A tryptophan lies among the aromatic and aliphatic side chains lining a pocket of the target, fungal FK506-binding protein 1B. The binder is a nanobody, numbered sequentially rather than by an antibody scheme. Every structure and effect described here is computed, not measured.

Target sequence: MGLEKQTLRMGNGKDHPQPGDPVELNYTGYLYDESNPDHHKGKEFDSSKRRGPLKATIGAGDVIRGWDEGVRQMSLGEKAILTMSGEYAYGEKGFPGLIPPNASLVFEVELLKIKDHGLD

Starting binder: QLQLVETGGGLVKPGGSLRLSCVVSGFTFGNFMSAWVRQAPGKELEWVSSIKEDVNFIYYEDSVKGRFTISTDNAKNTLYLQMSSLKPEDTAVYYCARHNLIHVTADYWGQGTQVTVSS

Here is the predicted structure of the unmutated complex.
Amino acid sequence: MGLEKQTLRMGNGKDHPQPGDPVELNYTGYLYDESNPDHHKGKEFDSSKRRGPLKATIGAGDVIRGWDEGVRQMSLGEKAILTMSGEYAYGEKGFPGLIPPNASLVFEVELLKIKDHGLD
Amino acid sequence: QLQLVETGGGLVKPGGSLRLSCVVSGFTFGNFMSAWVRQAPGKELEWVSSIKEDVNFIYYEDSVKGRFTISTDNAKNTLYLQMSSLKPEDTAVYYCARHNLIHVTADYWGQGTQVTVSS
């Protein structure tokens, strides 16, 4: 499985995060549910809804591996589904009771800002 | 800046009770995962209990189920662990932690509070 990206809404097609770039993202994370036709979105385990956009550095090990690699494939303003196997996320450890060992995950992600660039 | 400070540890006899508190400064509780993690002498860290209110999530490690209760008081920016029916094997340093699930380098940990259960 690995890491797969599915575009829901195209970005500007030209501005992509580079390693070391600060980004701002909205997201919702779900456990992977093979039986759900809505992009395999299972139980929600996390989101940016109540805190506002996540601010992080991409390509630097600051975020889970699936984001470090997947967000770099996105362009400014893009909304996408990132589907990833456990090795791209929380691995054998998971998070007790919340993320099973080796769980695959689904994220809906919107790339709002790269460095000083933002949506117009 | 974010700080977490644990209090409420101490020496207690088997069967006794303690309530641990973790006061968080610099923000209010939100949809972050908050946890109690312990380390007994010579042992690895053990994830004791966790709470994430936005998804109605509470976790307890099997050996503490029915004896420990995790809760929050958002008005006081405090995470609690109510411990009852304490056993000698509960002896450990107890840490409060707050974890950002995505931003893996932005964990916040307290310095720990000692709990000793002994006759």
């Amino acid at each position: 499985m690995g890491l797969e990206k599915q575009t829901l809404r195209m970005g500007n097609g030209k501005d992509h995060p580079q390693p070391g770039d600060p980004v701002e993202l909205n997201y919702t994370g779900y456990l992977y549910d093979e039986s759900n036709p809505d992009h395999h979105k299972g139980k929600e385990f996390d989101s940016s809804k109540r805190r506002g956009p996540l601010k992080a550095t991409i390509g630097a090990g600051d975020v889970i591996r699936g984001w470090d690699e997947g967000v770099r494939q996105m362009s400014l303003g893009e909304k996408a589904i990132l589907t990833m196997s456990g090795e791209y996320a929380y691995g054998e450890k998971g998070f007790p009771g919340l993320i099973p060992p080796n769980a695959s995950l689904v994220f809906e992600v919107e790339l709002l800002k790269i460095k000083d660039h933002g949506l117009d | 800046q974010l700080q977490l400070v644990e209090t409420g540890g101490g020496l207690v006899k088997p069967g006794g009770s303690l309530r641990l508190s973790c006061v968080v400064s610099g923000f209010t509780f939100g949809n972050f995962m908050s946890a109690w993690v312990r380390q007994a002498p010579g042992k690895e860290l053990e994830w004791v209990s966790s709470i994430k209110e936005d998804v109605n999530f509470i976790y307890y490690e099997d050996s503490v189920k029915g004896r420990f209760t995790i809760s929050t008081d958002n008005a006081k920016n405090t995470l609690y662990l109510q411990m009852s029916s304490l056993k000698p094997e509960d002896t450990a340093v107890y840490y409060c932690a707050r974890h950002n699930l995505i931003h893996v380098t932005a964990d916040y940990w307290g310095q720990g509070t000692q709990v000793t259960v002994s006759s």

Each round mutates the current lead, initially this binder, and only mutations that improve on it are carried forward.

The first round changes aspartate 54 to tryptophan and valine 55 to leucine in CDR2. The aspartate lies near the like-charged target Asp46, and the valine touches target Glu44 and Phe45. The pair is predicted to weaken binding. Trp54 reaches target Arg50 while Leu55 keeps only Phe45, but their effects cannot be separated.

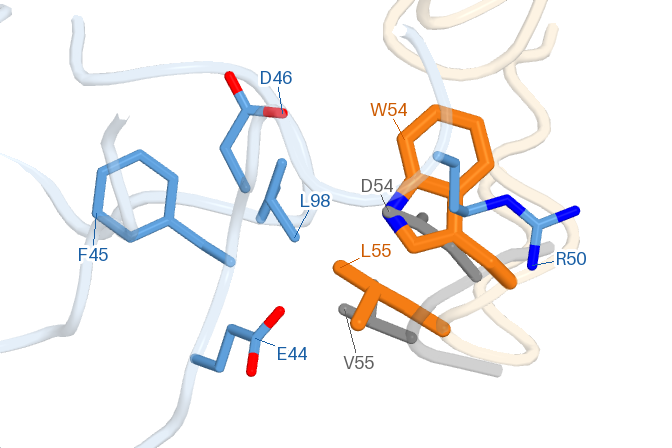
Aspartate 54 to tryptophan and valine 55 to leucine (old gray, new orange), with target Phe45, Asp46 and Arg50 (blue). In every panel, a dashed line is a polar contact in that particular model; the text counts only contacts that most of the models share.

In CDR3, leucine 101 and isoleucine 102 both become valine. Leu101 contacts target Phe45, Asp46 and Phe95, while Ile102 sits among target Tyr27, Leu54, Val63, Trp67 and Phe107. These mutations are expected to lower affinity. Val101 keeps its neighbours, but Val102 loses Leu54 and Val63, suggesting an underfilled pocket.

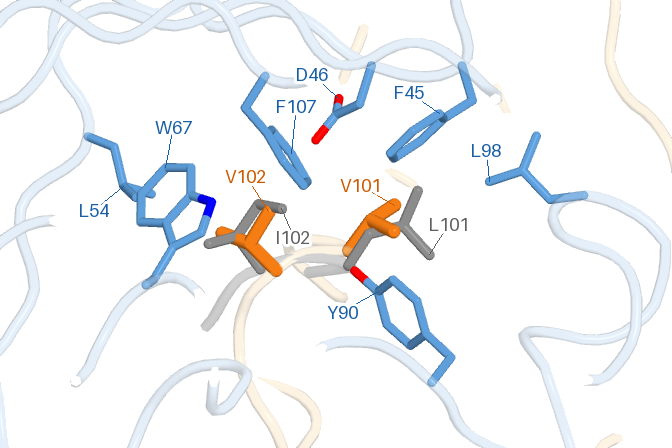
Leucine 101 and isoleucine 102 to valine, with target Phe45, Leu54 and Trp67.

Arginine 98 to leucine alters a CDR3 residue with no steady target contact. Predicted affinity comes out about even with the current lead, which stands. Leucine likewise finds no lasting partner.

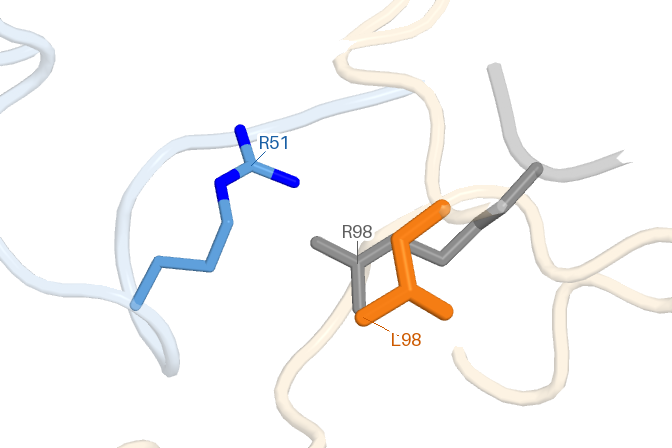
Arginine 98 to leucine, with target Arg51.

Leucine 101 to glycine changes the side chain lying against target Phe45, Asp46 and Phe95. This mutation greatly weakens modelled binding. Glycine makes backbone hydrogen bonds to target Asp46 and Tyr90, which apparently cannot replace nonpolar packing.

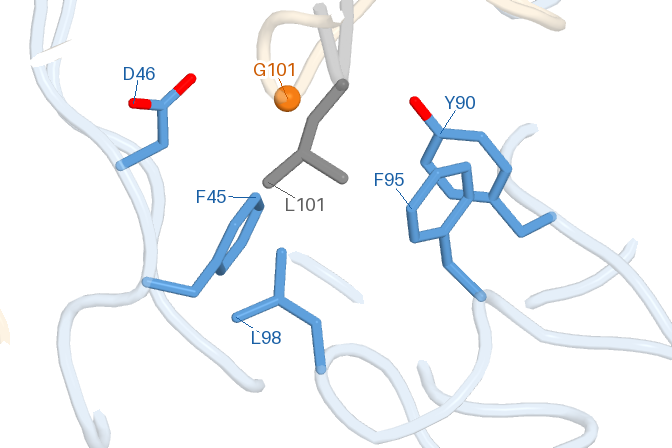
Leucine 101 to glycine, with target Phe45, Tyr90 and Phe95.

Isoleucine 102 to aspartate, in the pocket, comes with histidine 103 to arginine, where the ring touches target Leu54, Ala56 and Asp62. Affinity is expected to fall sharply. The complex cannot be modelled reliably; burying a carboxylate among hydrophobic residues is a plausible cause, though arginine may contribute.

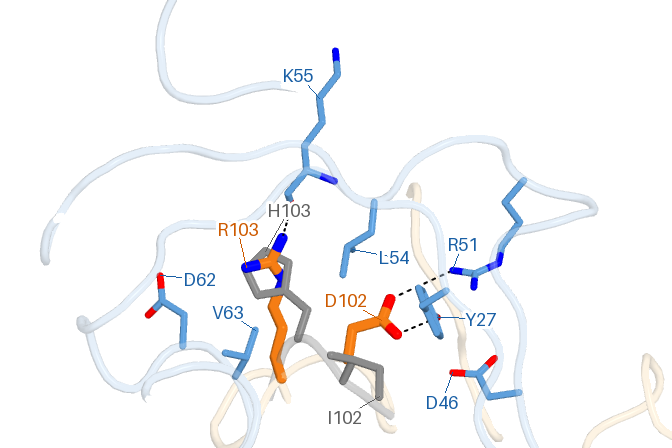
Isoleucine 102 to aspartate and histidine 103 to arginine, with target Tyr27, Leu54 and Asp62.

Valine 55 to isoleucine revisits the contact with target Glu44 and Phe45. Computed affinity comes out roughly level, and valine stays. Isoleucine touches only Phe45, so the Glu44 contact seems dispensable.

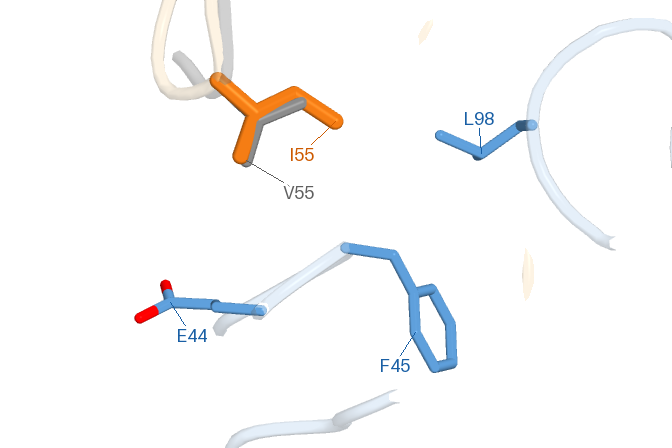
Valine 55 to isoleucine, with target Glu44 and Phe45.

The next round pairs glutamate 53 to arginine with histidine 103 to glutamine. The CDR2 glutamate has no stable target partner, and the histidine rests against target Leu54, Ala56 and Asp62. The pair is predicted to strengthen binding and enters the current lead. Gln103 hydrogen-bonds to target Asp62 and the backbone of target Lys55. These bonds plausibly explain the gain, although Arg53, still without a partner, could contribute through its charge.

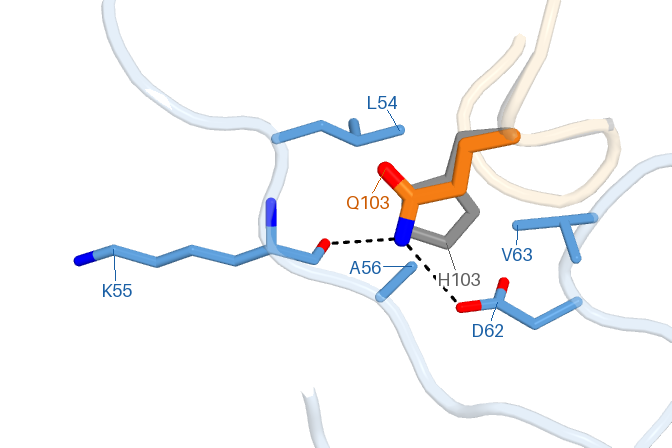
Histidine 103 to glutamine, with target Leu54, Lys55 and Asp62.

Threonine 105 to glycine changes a CDR3 residue that touches and hydrogen-bonds to target Asp62. The mutation is expected to lower affinity. Both position 105 and binder Gln103 lose hold of Asp62, suggesting that threonine also steadies the glutamine.

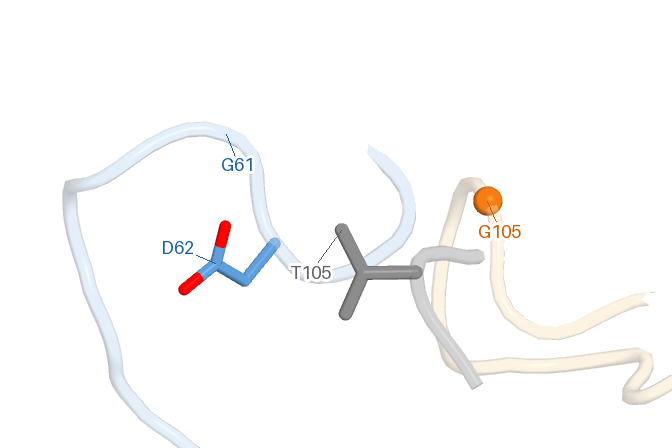
Threonine 105 to glycine, with target Gly61 and Asp62.

Glutamine 103 to histidine and threonine 105 to asparagine exchange both side chains bonded to target Asp62. Predicted affinity comes out behind the current lead. His103 packs without hydrogen bonding and Asn105 makes no lasting contact, so the lost polar network is the likely cost.

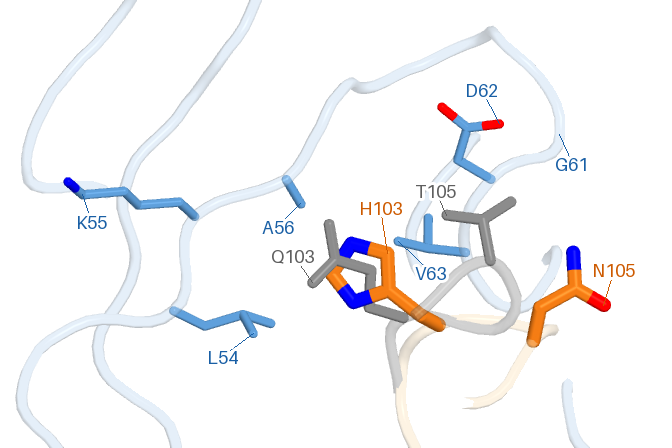
Glutamine 103 to histidine and threonine 105 to asparagine, with target Ala56 and Asp62.

Lysine 52 to methionine replaces a CDR2 residue that forms a salt bridge with target Asp46 and a hydrogen bond to the backbone of target Phe45. This mutation weakens modelled binding. Methionine only grazes these residues, presumably because it offers neither a charge nor a donor.

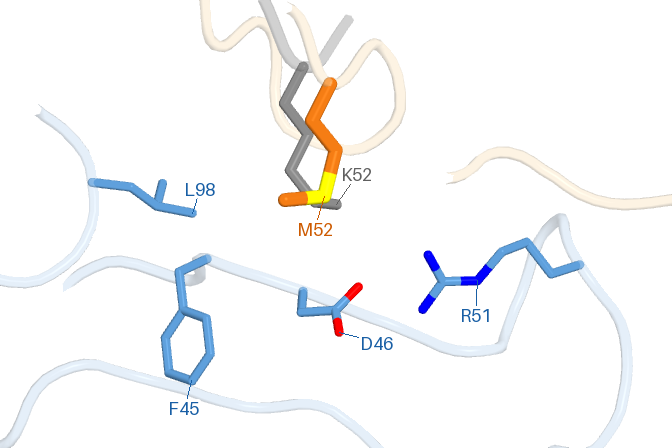
Lysine 52 to methionine, with target Phe45 and Asp46.

Asparagine 31 to tyrosine in CDR1 accompanies asparagine 100 to isoleucine in CDR3. The first asparagine brushes target Arg50 and Arg51, the second target Leu54. Affinity is expected to drop. Tyr31 engages both arginines and Ile100 meets Leu54, but binder Ile102 loses Leu54, so new contacts may come at the expense of existing ones.

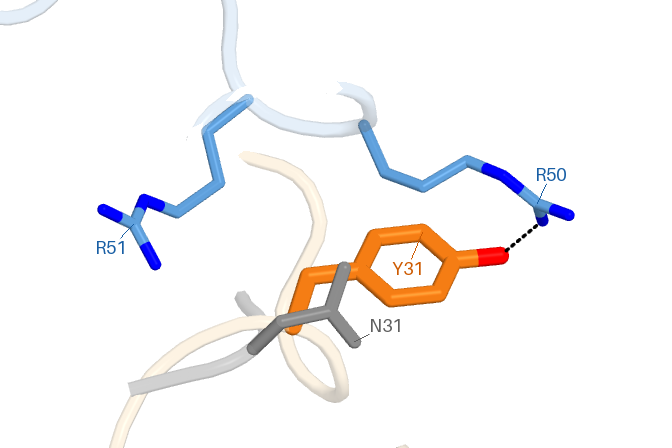
Asparagine 31 to tyrosine, with target Arg50 and Arg51.

Phenylalanine 57 to glutamate changes the CDR2 ring resting on target Gly97 and Leu98. Computed affinity falls far behind the current lead. No dependable binding geometry emerges, and a carboxylate probably suits this nonpolar loop poorly.

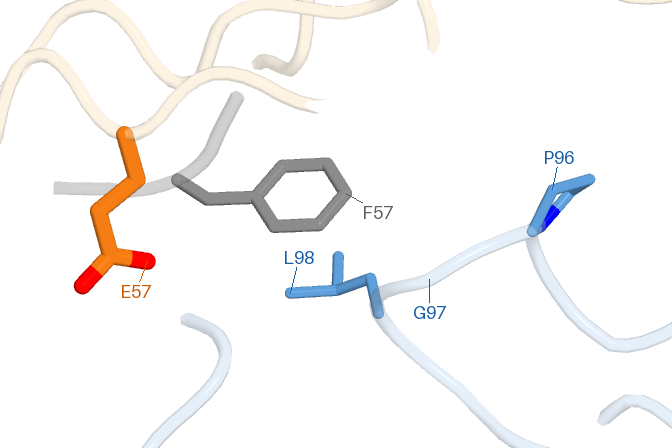
Phenylalanine 57 to glutamate, laid onto the earlier pose, with target Gly97 and Leu98.

Phenylalanine 29 to serine alters a CDR1 residue lacking steady target contact. The mutation is predicted to strengthen binding and is kept. Ser29 touches target Lys55 and bonds to its backbone. The backbones of binder Thr28 and Gly30 gain hydrogen bonds to target Arg51, and binder Asn31 gains one to target Asp46. The smaller residue may let the whole loop settle against the target.

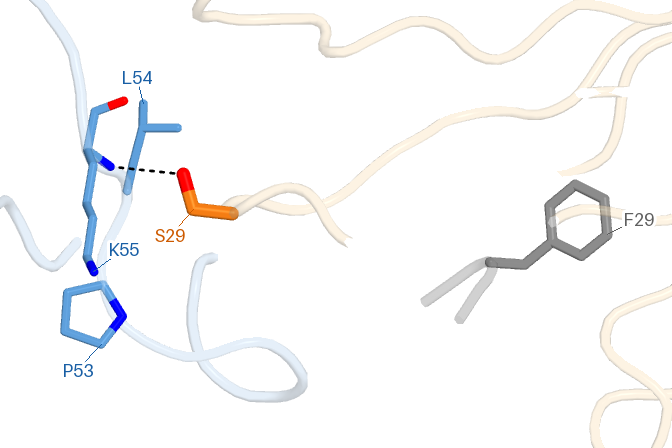
Phenylalanine 29 to serine, the old binder laid onto the new pose, with target Pro53, Leu54 and Lys55.

Aspartate 107 to arginine reverses a CDR3 charge that has no regular target partner. It is expected to raise affinity and joins the current lead. Arg107 only skims target Phe95. Binder Trp47 gains contact with that ring and binder Leu101 with target Asp46, while binder Ser29 releases target Lys55. These shifts do not clearly explain the gain.

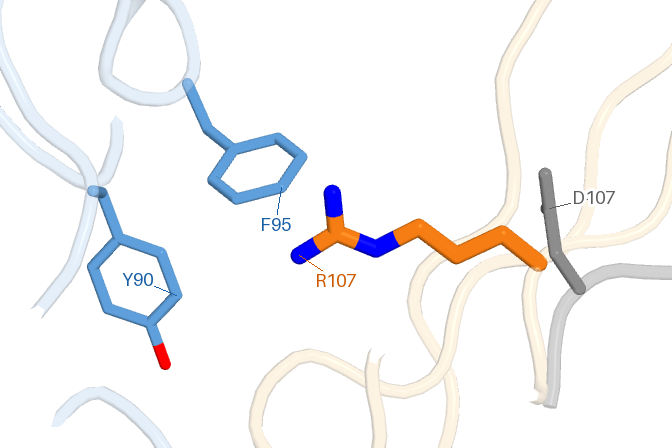
Aspartate 107 to arginine, with target Tyr90 and Phe95.

Valine 104 to proline changes a CDR3 residue that lies against target Val63 and Ile64 and pairs backbone to backbone with target Asp62. Predicted affinity trails the current lead. The packing survives, but proline has no amide hydrogen, and the lost backbone bond is the probable cost.

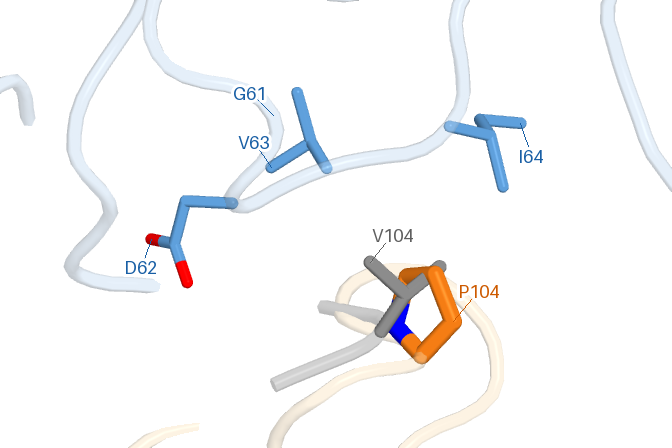
Valine 104 to proline, with target Asp62, Val63 and Ile64.

Glutamine 103 to glutamate alters the amide bonded to target Lys55 and Asp62. This mutation greatly weakens modelled binding. Glutamate makes only glancing contact, and binder Thr105 loses its bond to Asp62. Since the shape hardly changes, charge repulsion and the missing donor are the likely causes.

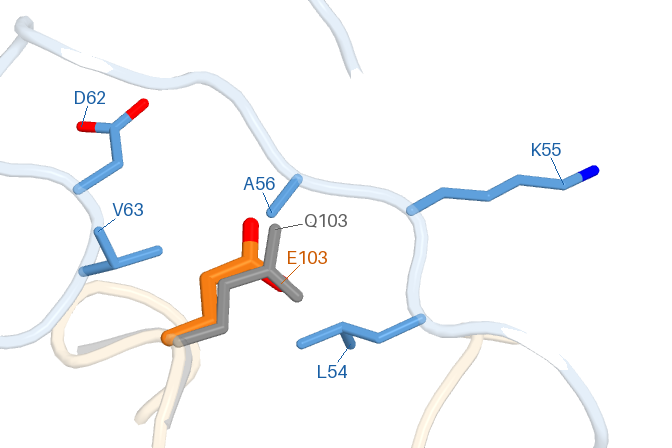
Glutamine 103 to glutamate, with target Lys55 and Asp62.

Asparagine 100, which brushes target Leu54, and valine 104, beside target Val63 and Ile64, both become tyrosine. Affinity is expected to fall steeply. Tyr100 finds no stable partner, and Tyr104 keeps its packing but loses the backbone bond to target Asp62. Either ring's bulk may displace the loop.

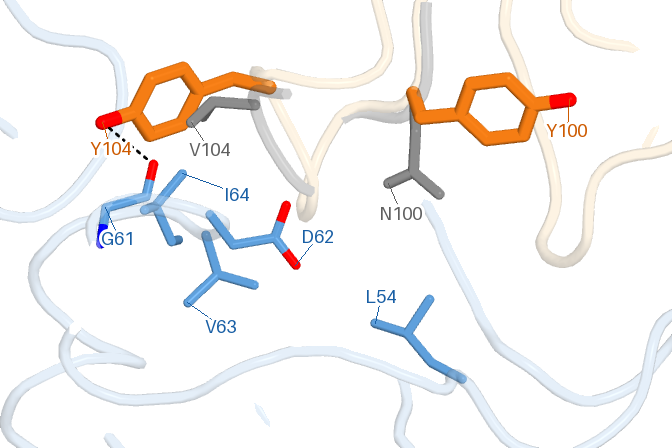
Asparagine 100 and valine 104 to tyrosine, with target Leu54, Asp62 and Ile64.

Tyrosine 59 to valine changes the CDR2 ring lying on target Pro96. Computed affinity comes out behind the current lead. Valine scarcely reaches the proline, suggesting that it is too short to stand in for an aromatic face.

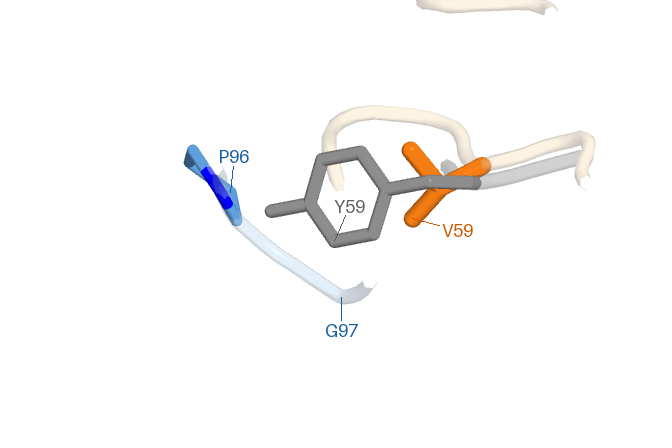
Tyrosine 59 to valine, with target Pro96 and Gly97.

The best design of the series carries phenylalanine 29 to serine, glutamate 53 to arginine, histidine 103 to glutamine and aspartate 107 to arginine. Its interface is confidently modelled, and its predicted binding ranks far above that of the start.

Final binder: QLQLVETGGGLVKPGGSLRLSCVVSGFTSGNFMSAWVRQAPGKELEWVSSIKRDVNFIYYEDSVKGRFTISTDNAKNTLYLQMSSLKPEDTAVYYCARHNLIQVTARYWGQGTQVTVSS

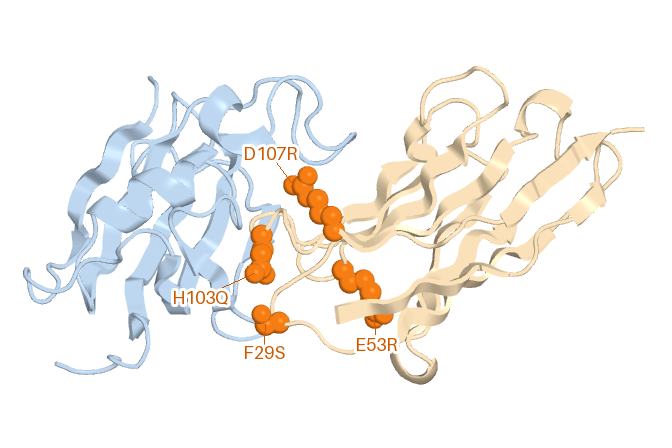
The final complex, target pale blue and binder pale orange, with side chains that differ from the start as orange spheres.

Against this target, the predictions favor a CDR3 with hydrophobic side chains of sufficient reach: Ile102 in the pocket at target Trp67, and Leu101 against target Phe45 and Phe95. Target Asp62 is best served by hydrogen bonds from binder Gln103, Thr105 and the backbone of Val104. In CDR2, they favor a positive Lys52 opposite target Asp46, and aromatic Phe57 and Tyr59 along the target loop from Pro96 to Leu98. At the periphery, serine is preferred to phenylalanine at binder position 29, and arginine to aspartate at 107, for less certain reasons. The binder changes to avoid are acidic residues at 57, 103 and probably 102, truncation at 59, 101 or 105, loss of the charge at 52, and substitutions that break the backbone hydrogen bond at 104.